# Reading a modelled nanobody interface on a copper-binding protein

## The target and its site

The target is a copper-binding protein, and the sequence below may be only one domain of it. Proteins that bind copper often hold the metal with methionine or histidine side chains.

Target sequence: MKSLIKLTLATALAIGTVSGAFAQEFTKATVKKVDAKAKKVTLIHEELKSLEMPAMTMVFRVQDDAILEKLKEGANVEFVAERVNGKLTVTQVK

The binder is a nanobody, numbered here sequentially along the chain rather than by an antibody scheme.

Starting nanobody: DVQLQASGGGSVQAGGSLRLSCVASQNVSVFPFTGWYRQVPGSQRERVALIGPDFTEYAGSVEGRFTISRDNAKNSIYLQMNNLKPEDSAVYYCRAVDDGDYWGQGTQVTVSS

In silico complex, binder last:
């Protein structure tokens, strides 16, 4: 069995996707790849509780060019992702 | 547009086994991750098992008892559930994620003591 227990994501089983209506939670990530033409970014991100996703590497759409400019390959960022028309989309970066 | 159909739920006594199946309308190998979640009415949905190209993940409460797998030829995701316990009773949902986020309608698992 290749990479038996390669990633112990059981720690990402934290329950608690509870709503905090007054502040959105930013998630830490490293920018692995930017596809500026497709407006997509590959992020190595920490747990995304609002989207029920563990820490992993995923491709996201980027909502607009202003956000895209903040996403440079190799950089550490904090981001918010949401479902926009059914697509996982980065909507904020700080 | 991806459709997911979950099946294989049912009633079983504690210690029994069930195998859940989820058939996708598209090739499951293209998804960075797929998996199974479960929910008891009135509780938050829980991640049960996830599988991607290079990883598997299990909730601690099911590790060693449940096995997730994918069959690309059948566009299917499976959850083999062994040594079932009453606390495993829930509606089980399959999920597939690329830049879209797709969920099946769920299949009920009921484990009686």
């Amino acid at each position: 069995m290749k990479s038996l227990i390669k990633l112990t994501l059981a720690t990402a089983l934290a329950i608690g996707t509870v709503s905090g209506a007054f502040a959105q939670e930013f998630t830490k990530a490293t920018v692995k790849k930017v596809d500026a033409k497709a407006k997509k970014v590959t992020l190595i991100h920490e747990e995304l509780k609002s989207l029920e996703m563990p820490a992993m590497t995923m491709v996201f759409r980027v909502q607009d060019d202003a956000i895209l400019e903040k996403l440079k390959e190799g950089a550490n960022v904090e981001f918010v992702a949401e479902r926009v028309n059914g697509k996982l989309t980065v909507t904020q970066v700080k | 547009d991806v459709q997911l159909q979950a099946s294989g739920g049912g009633s079983v006594q504690a210690g029994g086994s069930l195998r859940l199946s989820c058939v996708a309308s598209q090739n499951v190998s293209v998804f960075p991750f797929t998996g199974w979640y479960r929910q008891v009415p009135g509780s938050q949905r829980e991640r049960v098992a996830l599988i991607g190209p290079d990883f598997t993940e299990y909730a601690g409460s099911v590790e060693g008892r449940f096995t997730i797998s994918r069959d690309n030829a059948k566009n299917s995701i499976y959850l083999q559930m062994n040594n079932l316990k009453p606390e495993d009773s829930a509606v089980y949902y399959c999920r597939a994620v690329d830049d879209g986020d797709y969920w099946g309608q769920g299949t009920q698992v009921t484990v009686s003591s």

None of this has been tested at the bench: the structures and the outcomes alike are computed predictions.

The modelled site has three characters. Target M53, M56 and M58 make a greasy patch, with P54 beside it. Target K40, R61, R83 and K87 supply positive charge. Target E47 and E52 supply negative charge on the loops.

The starting nanobody meets all three. In CDR1, P32 and F33 cover the methionines. Framework R45 and R47 form salt bridges with target E52 and E47, and framework Y37 hydrogen-bonds to the backbone of E52. In CDR2, L50 sits against P54 and F55 against M56. In CDR3, D99 pairs with K40 and R61, while D101 pairs with R83.

## The P54 edge and the CDR3 charges

The first mutant was L50→N/Y58→K/R95→T. Binder L50 (CDR2) rested against target P54, and R95 (CDR3) hydrogen-bonded through its side chain to the backbone of L51 and E52. Y58 (CDR2) had no steady contact. L50→N/Y58→K/R95→T and predicted binding to the target: direction, sharply downward. The model no longer settled on one way of binding, so there were no new contacts to read. A likely factor is that threonine is too short to replace arginine's reach, but three substitutions arrived together and none can be singled out. The starting design remained the current lead.

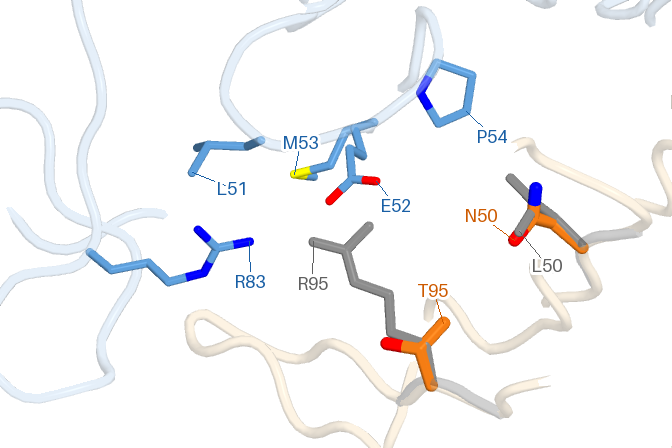
Close-up of R95→T and L50→N, laid onto the earlier design's pose, with old side chains in gray, new ones in orange and target residues L51, E52, M53, P54 and R83 in blue. Throughout, dashed lines are the polar contacts of just the one model drawn; the text follows the consensus of the predictions, so the two can differ.

The next mutant was a single substitution, D99→K. Binder D99 (CDR3) made salt bridges with target K40 and R61, packed along R61, and shared a backbone-to-backbone hydrogen bond with L88. When D99→K was introduced into the current lead, predicted binding declined by a large margin. The placement became unreliable, so K99's own contacts are unknown. Charge is the probable reason: lysine puts a positive group where the target already has two. With only one change, the loss belongs to this position. The lead did not change.

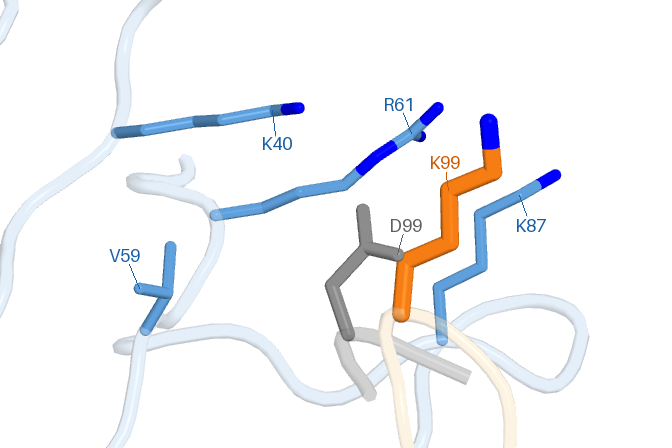
Close-up of D99→K, with target residues K40, V59, R61 and K87.

## CDR1 over the methionines

Then came F33→W/T56→A/D101→E. Binder F33 (CDR1) packed against target M53, M56 and M58. T56 (CDR2) had no steady contact. D101 (CDR3) packed on R83 and formed a salt bridge with it, and its backbone hydrogen-bonded to that of G86. Swapping in F33→W/T56→A/D101→E was predicted to leave the nanobody about as good a binder as before. W33 kept M53 and M56 but not M58, and E101 kept the R83 salt bridge and the G86 bond while adding contact with L88. F55 lost its contact with M56. The result probably reflects like replacing like, one aromatic for another and one acid for another. The current lead stayed in place.

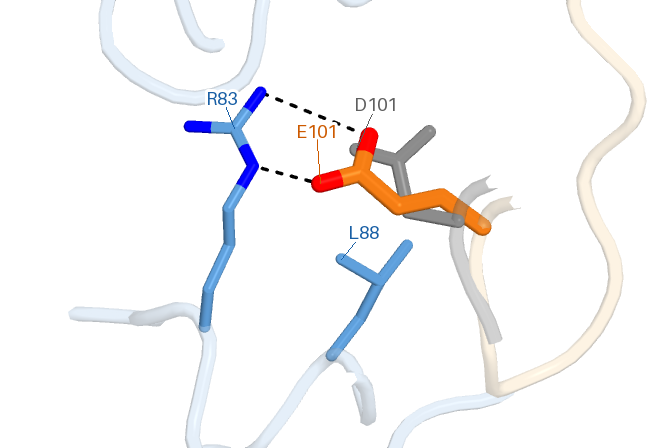
Close-up of D101→E, with target residues R83 and L88.

The following mutant was P32→A alone. Binder P32, next to F33 in CDR1, packed on target M58. P32→A and predicted binding to the target: direction, upward, by a plain rather than a dramatic step. A32 only grazed M58, and F33 let go of M58 while holding M53 and M56. The listed contacts therefore shrank, and they do not explain the gain. One possibility is that alanine, lacking proline's ring, leaves the loop freer to settle. P32→A was carried forward as the new current lead.

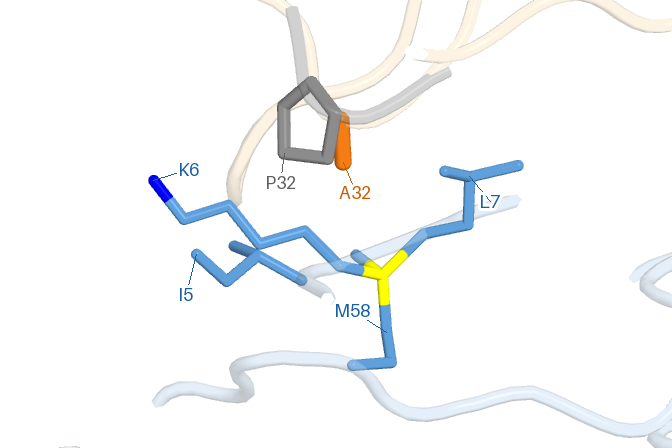
Close-up of P32→A, with the old binder laid onto the new pose and target residues I5, K6, L7 and M58.

F33→S/V97→A was built on that lead. Binder F33 lay on target M53 and M56, and V97 (CDR3) packed on M58. When F33→S/V97→A was introduced into the current lead, predicted binding fell heavily. The binder shifted in its modelled placement. S33 made only slight contact with M56, A97 only slight contact with M53, M58 and L88, and framework R47 lost its salt bridge with E47. R95 did gain packing on M53. The likely reason is that two smaller side chains, one of them polar, offered the methionines too little greasy surface; the share owed to each is unknown. The P32→A design stayed as the lead.

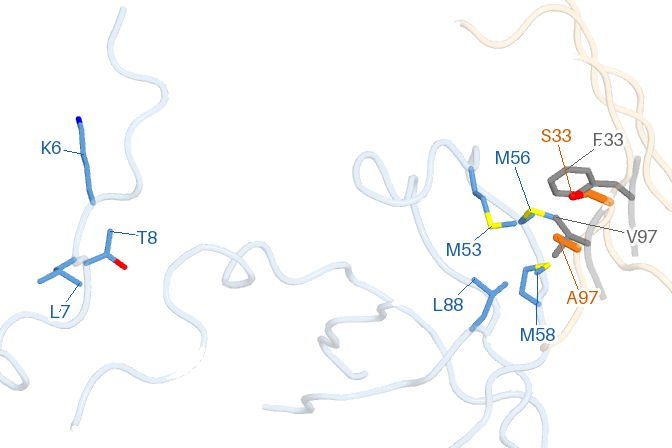
Close-up of F33→S and V97→A, with target residues K6, L7, T8, M53, M56, M58 and L88.

## The CDR3 tip, R83 and G86

Next was G100→Y/D101→G, both in CDR3. Binder G100 lightly touched target G86 and K87. D101 held R83 by salt bridge and packing, also touched L88, and shared a backbone hydrogen bond with G86. Swapping in G100→Y/D101→G was predicted to leave a much weaker binder of the target. No dependable arrangement emerged from the model. Glycine has no acid to pair with R83, which probably contributed, although the bulk added by Y100 cannot be ruled out. The lead was unchanged.

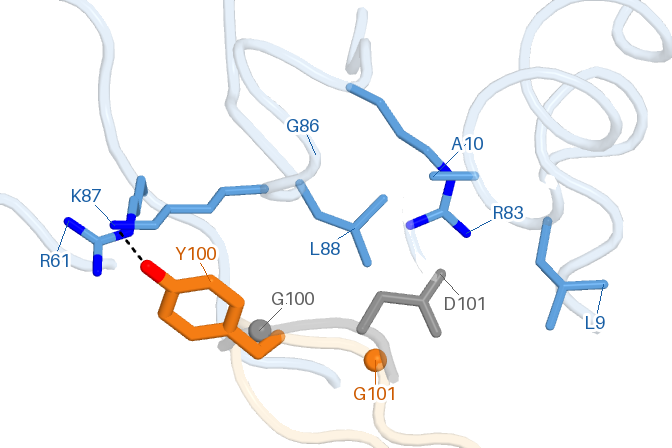
Close-up of D101→G and G100→Y, with target residues L9, A10, R61, R83, G86, K87 and L88.

F33→I/R95→V returned to two familiar positions. Binder F33 covered target M53 and M56, while the R95 side chain hydrogen-bonded to the backbone of L51 and E52. F33→I/R95→V and predicted binding to the target: direction, downward, and by a lot. The modelled complex was too uncertain to yield contacts. Valine cannot make arginine's side-chain hydrogen bonds, a plausible cause, but isoleucine's loss of the aromatic ring may matter too. The lead stayed put.

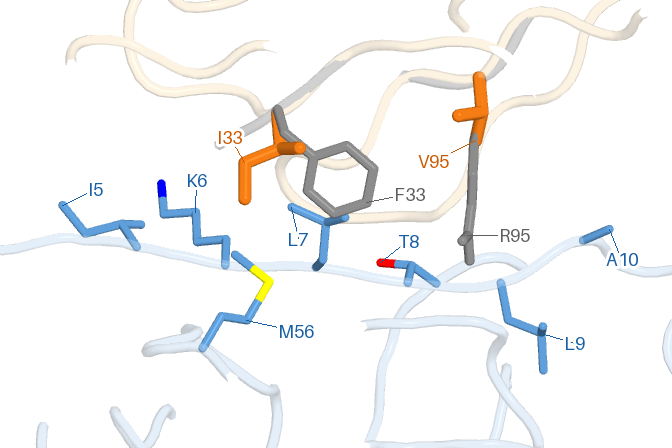
Close-up of F33→I and R95→V, laid onto the earlier design's pose, with target residues I5, K6, L7, T8, L9, A10 and M56.

The next mutant was F55→M/D101→T. Binder F55 (CDR2) packed on target M56, and D101 held R83 and G86 as described above. When F55→M/D101→T was introduced into the current lead, predicted binding dropped steeply. Again the model gave no trustworthy placement. Threonine carries no charge to match R83, a likely contributor, but the pair does not separate its effect from that of M55. The lead carried on as it was.

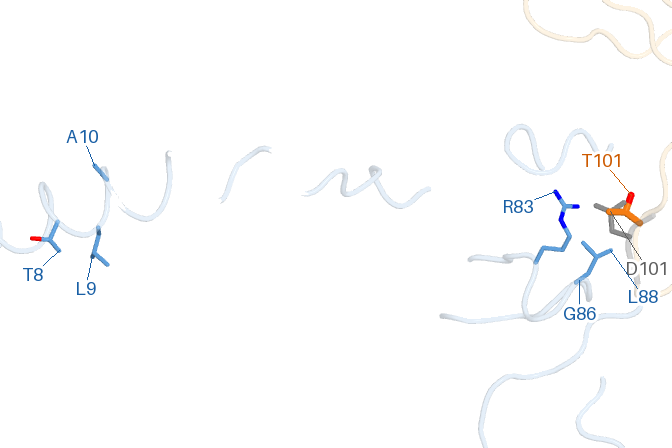
Close-up of D101→T, with target residues T8, L9, A10, R83, G86 and L88.

D54→Y/D99→K/G100→P followed. Binder D54 (CDR2) had no steady contact, D99 paired with target K40 and R61, and G100 brushed G86 and K87. Swapping in D54→Y/D99→K/G100→P was predicted to leave the nanobody a far weaker binder. Its position on the target could not be assigned with confidence. Because D99→K alone had already been predicted to cost a great deal, like-charge repulsion is a reasonable explanation here, with the other two changes unresolved. The lead held.

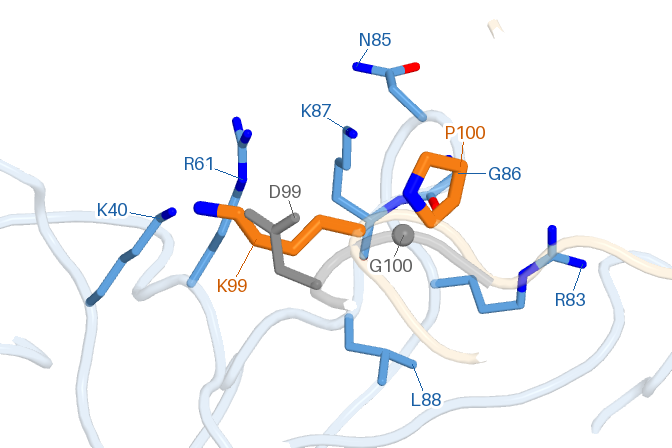
Close-up of D99→K and G100→P, laid onto the earlier design's pose, with target residues K40, R61, R83, N85, G86, K87 and L88.

F33→K/D98→P/D101→N changed both CDR1 and CDR3. Binder F33 lay on target M53 and M56, D98 made slight contact with M58, V59 and L88, and D101 formed the salt bridge with R83. F33→K/D98→P/D101→N and predicted binding to the target: direction, strongly downward. The contacts could not be resolved. A charged lysine is a poor match for a greasy methionine patch, and asparagine cannot form a salt bridge; either could have contributed, as could P98. The current lead was kept.

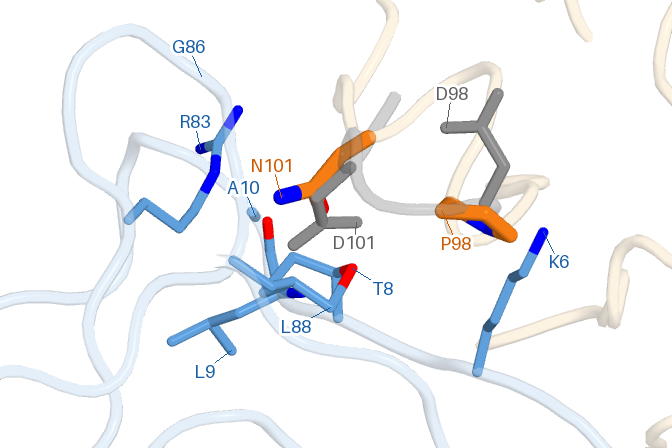
Close-up of D101→N and D98→P, laid onto the earlier design's pose, with target residues K6, T8, L9, A10, R83, G86 and L88.

## The K40 and R61 patch

D54→S/R95→K/D99→S came next. Binder D54 still had no steady contact, R95 bonded to the backbone of target L51 and E52, and D99 paired with K40 and R61. When D54→S/R95→K/D99→S was introduced into the current lead, predicted binding declined severely. No reliable new contacts were available. Serine is small and uncharged, so it probably could not stand in for the acid between K40 and R61, though R95→K may also have hurt. The lead remained the P32→A design.

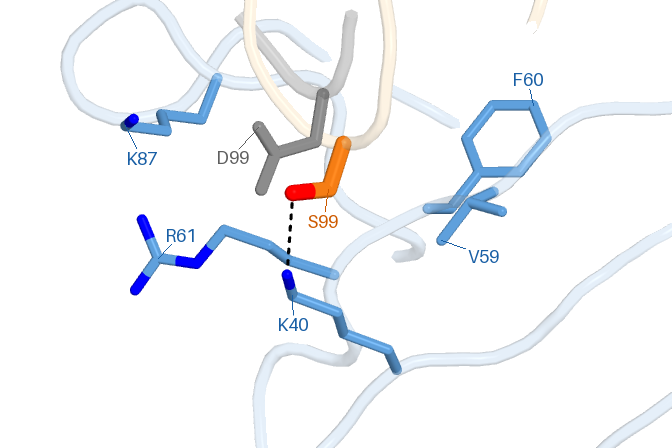
Close-up of D99→S, with target residues K40, V59, F60, R61 and K87.

The following mutant was F55→W/D99→N. Binder F55 packed on target M56, and D99 made its salt bridges with K40 and R61 plus the backbone bond with L88. Swapping in F55→W/D99→N was predicted to leave the nanobody a better binder, a plain gain. W55 moved its packing to P54. N99 gave up the salt bridges but kept the backbone bond with L88, and its side chain hydrogen-bonded to R61 and to the backbone of V59 and L88 while packing on R61 and K87. Y102 lost its hydrogen bond to K87. The new polar contacts may have offset the missing charge, but the gain cannot be divided between the two substitutions. Both were carried forward in the new lead.

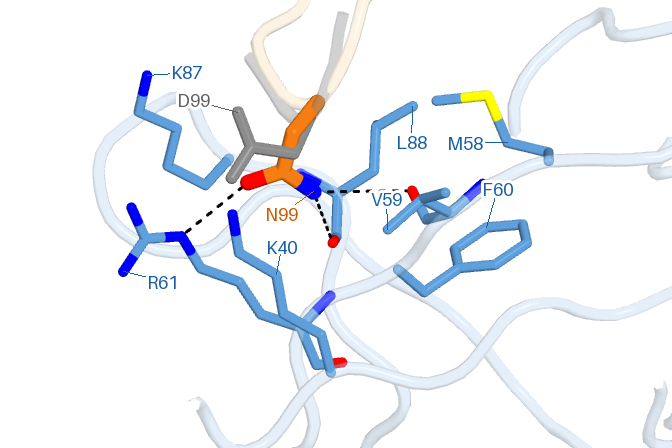
Close-up of D99→N, with target residues K40, M58, V59, F60, R61, K87 and L88.

D98→I/G100→F flanked that new asparagine. Binder D98 lightly touched target M58 and V59, and G100 lightly touched G86 and K87. D98→I/G100→F and predicted binding to the target: direction, downward by a wide margin. F100 actually packed on G86 and K87, and I98 grazed M58 and L88. Meanwhile N99 lost its packing on K87 and its side-chain bond to the backbone of L88. Crowding by the larger neighbours may have disturbed N99, but the contacts only partly account for so large a drop. The lead was not replaced.

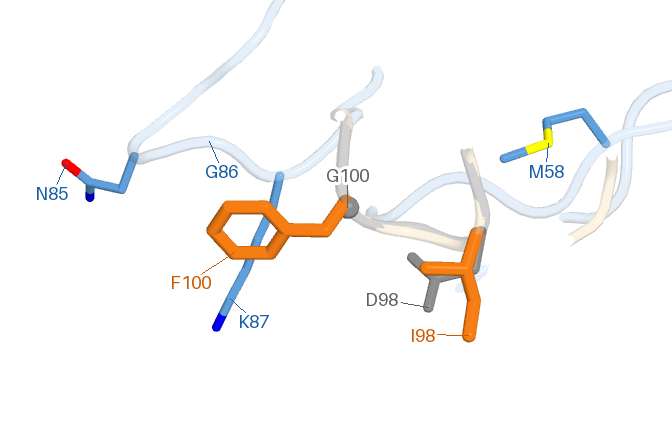
Close-up of G100→F and D98→I, with target residues M58, N85, G86 and K87.

## CDR2 and CDR3 around P54 and R83

R95→T/D101→S altered two CDR3 anchors. Binder R95 bonded to the backbone of target L51 and E52, though it also sat near the like-charged R83. D101 made the salt bridge with R83. When R95→T/D101→S was introduced into the current lead, predicted binding collapsed. The modelled placement was lost with it. Both replacements are short and uncharged, so neither could be expected to keep the old polar contacts; which loss mattered more is open. The lead stood.

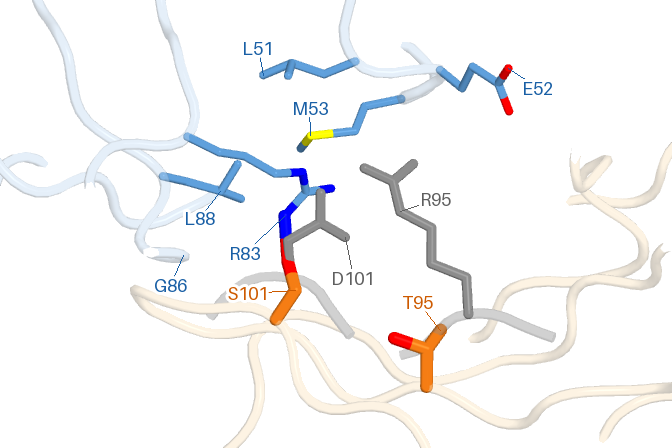
Close-up of D101→S and R95→T, with target residues L51, E52, M53, R83, G86 and L88.

L50→F/D101→G/Y102→I was next. Binder L50 rested on target P54, D101 held R83, and Y102 (CDR3) had only slight contact with K87. Swapping in L50→F/D101→G/Y102→I was predicted to leave a much poorer binder. The model offered no clear set of contacts. Removing the acid opposite R83 is again a likely factor, with the effects of F50 and I102 unknown. The same lead went forward.

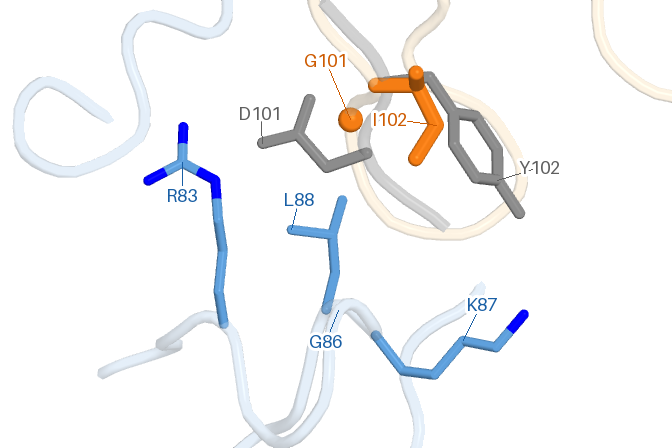
Close-up of D101→G and Y102→I, laid onto the earlier design's pose, with target residues R83, G86, K87 and L88.

W55→M/N99→V revisited the two positions changed in the lead. Binder W55 packed on target P54, and N99 made its hydrogen bonds to R61 and to the backbone of V59 and L88. W55→M/N99→V and predicted binding to the target: direction, essentially none. M55 made only light contact with P54 and M56, while binder E57 (CDR2) gained packing on P54. V99 kept the backbone bond with L88 and packed on K40, V59, R61 and K87. That nonpolar packing may have compensated for the lost hydrogen bonds. The lead was retained.

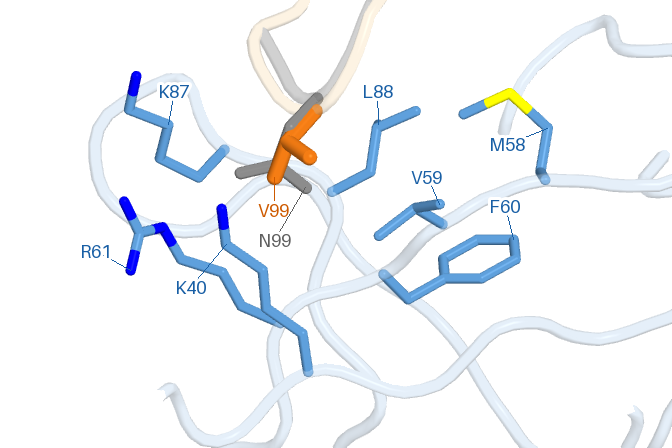
Close-up of N99→V, with target residues K40, M58, V59, F60, R61, K87 and L88.

L50→V/N99→E/D101→E followed. Binder L50 packed on target P54, N99 bonded with R61 and the backbone of V59 and L88, and D101 paired with R83. When L50→V/N99→E/D101→E was introduced into the current lead, predicted binding improved, again plainly. V50 kept P54. E99 formed salt bridges with K40 and R61 and kept the backbone bond with L88. E101 kept the R83 salt bridge but lost the backbone bond with G86, and W55 now reached M56 as well as P54. Restoring a negative charge between K40 and R61 probably helped, though the three changes were not separated. All three were carried into the new lead.

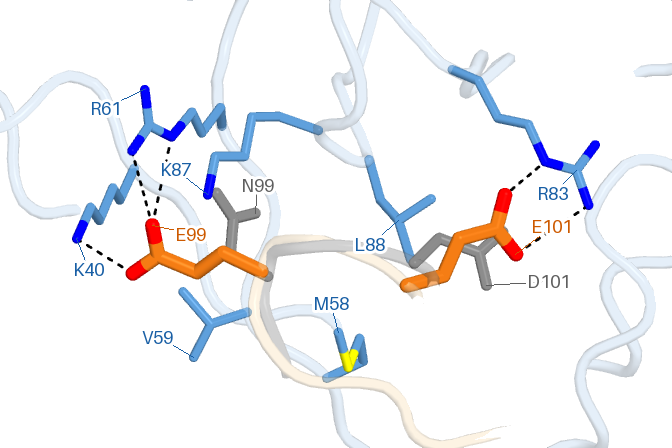
Close-up of N99→E and D101→E, with target residues K40, M58, V59, R61, R83, K87 and L88.

F33→M/G100→M/Y102→W was made on that design. Binder F33 packed on target M53 and M56, G100 brushed G86, K87 and L88, and Y102 barely met K87. Swapping in F33→M/G100→M/Y102→W was predicted to leave an equally good binder. M33 packed on P54 and M56, M100 packed on G86 and K87, and W102 had no steady contact. Methionine is also large and nonpolar, which may be why it was tolerated at 33. The lead stayed unchanged.

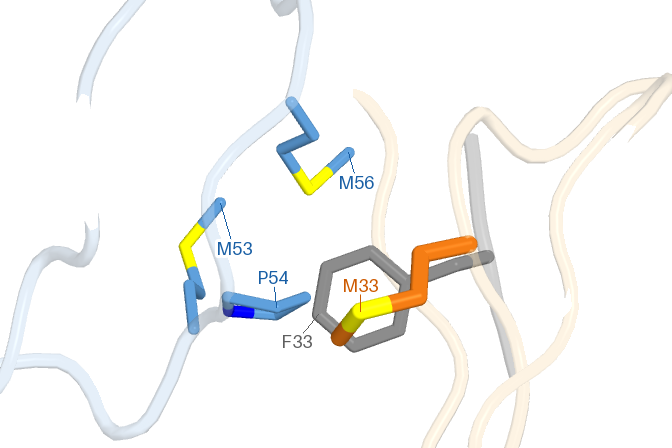
Close-up of F33→M, with target residues M53, P54 and M56.

## The final complex

The best design overall was therefore the L50→V/N99→E/D101→E mutant. Against the starting nanobody it carries P32→A, L50→V, F55→W, D99→E and D101→E, and its predicted binding is far better.

Final nanobody: DVQLQASGGGSVQAGGSLRLSCVASQNVSVFAFTGWYRQVPGSQRERVAVIGPDWTEYAGSVEGRFTISRDNAKNSIYLQMNNLKPEDSAVYYCRAVDEGEYWGQGTQVTVSS

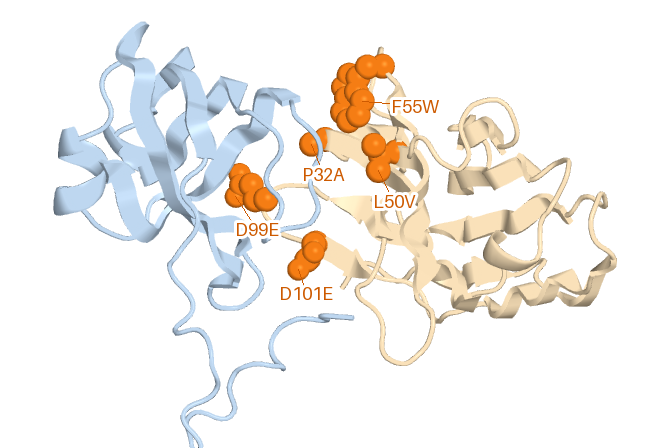
The whole final complex, with the target in pale blue, the binder in pale orange and the side chains that differ from the start as orange spheres.

## What this target wants from a binder

The predictions favor a negative side chain at binder position 99, facing target K40 and R61. Glutamate sits there in the best design, while asparagine and valine were accepted in combinations. Lysine is the clearest thing to avoid, since it was predicted to fail on its own.

Position 101 favors an acid opposite R83. Aspartate and glutamate both kept the salt bridge, whereas every mutant with glycine, threonine, asparagine or serine there was predicted to be much weaker, always alongside other changes.

Position 33 favors a large nonpolar side chain over the methionines. Phenylalanine, tryptophan and methionine were compatible with good predictions; serine, lysine and isoleucine appeared only in mutants that lost heavily. At 32, alanine was preferred to proline, and that substitution was tested alone.

R95 is best left as arginine, reaching the backbone of L51 and E52: threonine, valine and lysine all came with large predicted losses, though never in isolation. Near P54, valine at 50 and tryptophan at 55 suit the best design, with their separate contributions unknown. Framework Y37, R45 and R47 were never varied, but their contacts with E52, E47 and P54 persist in the final model and are sensible to keep.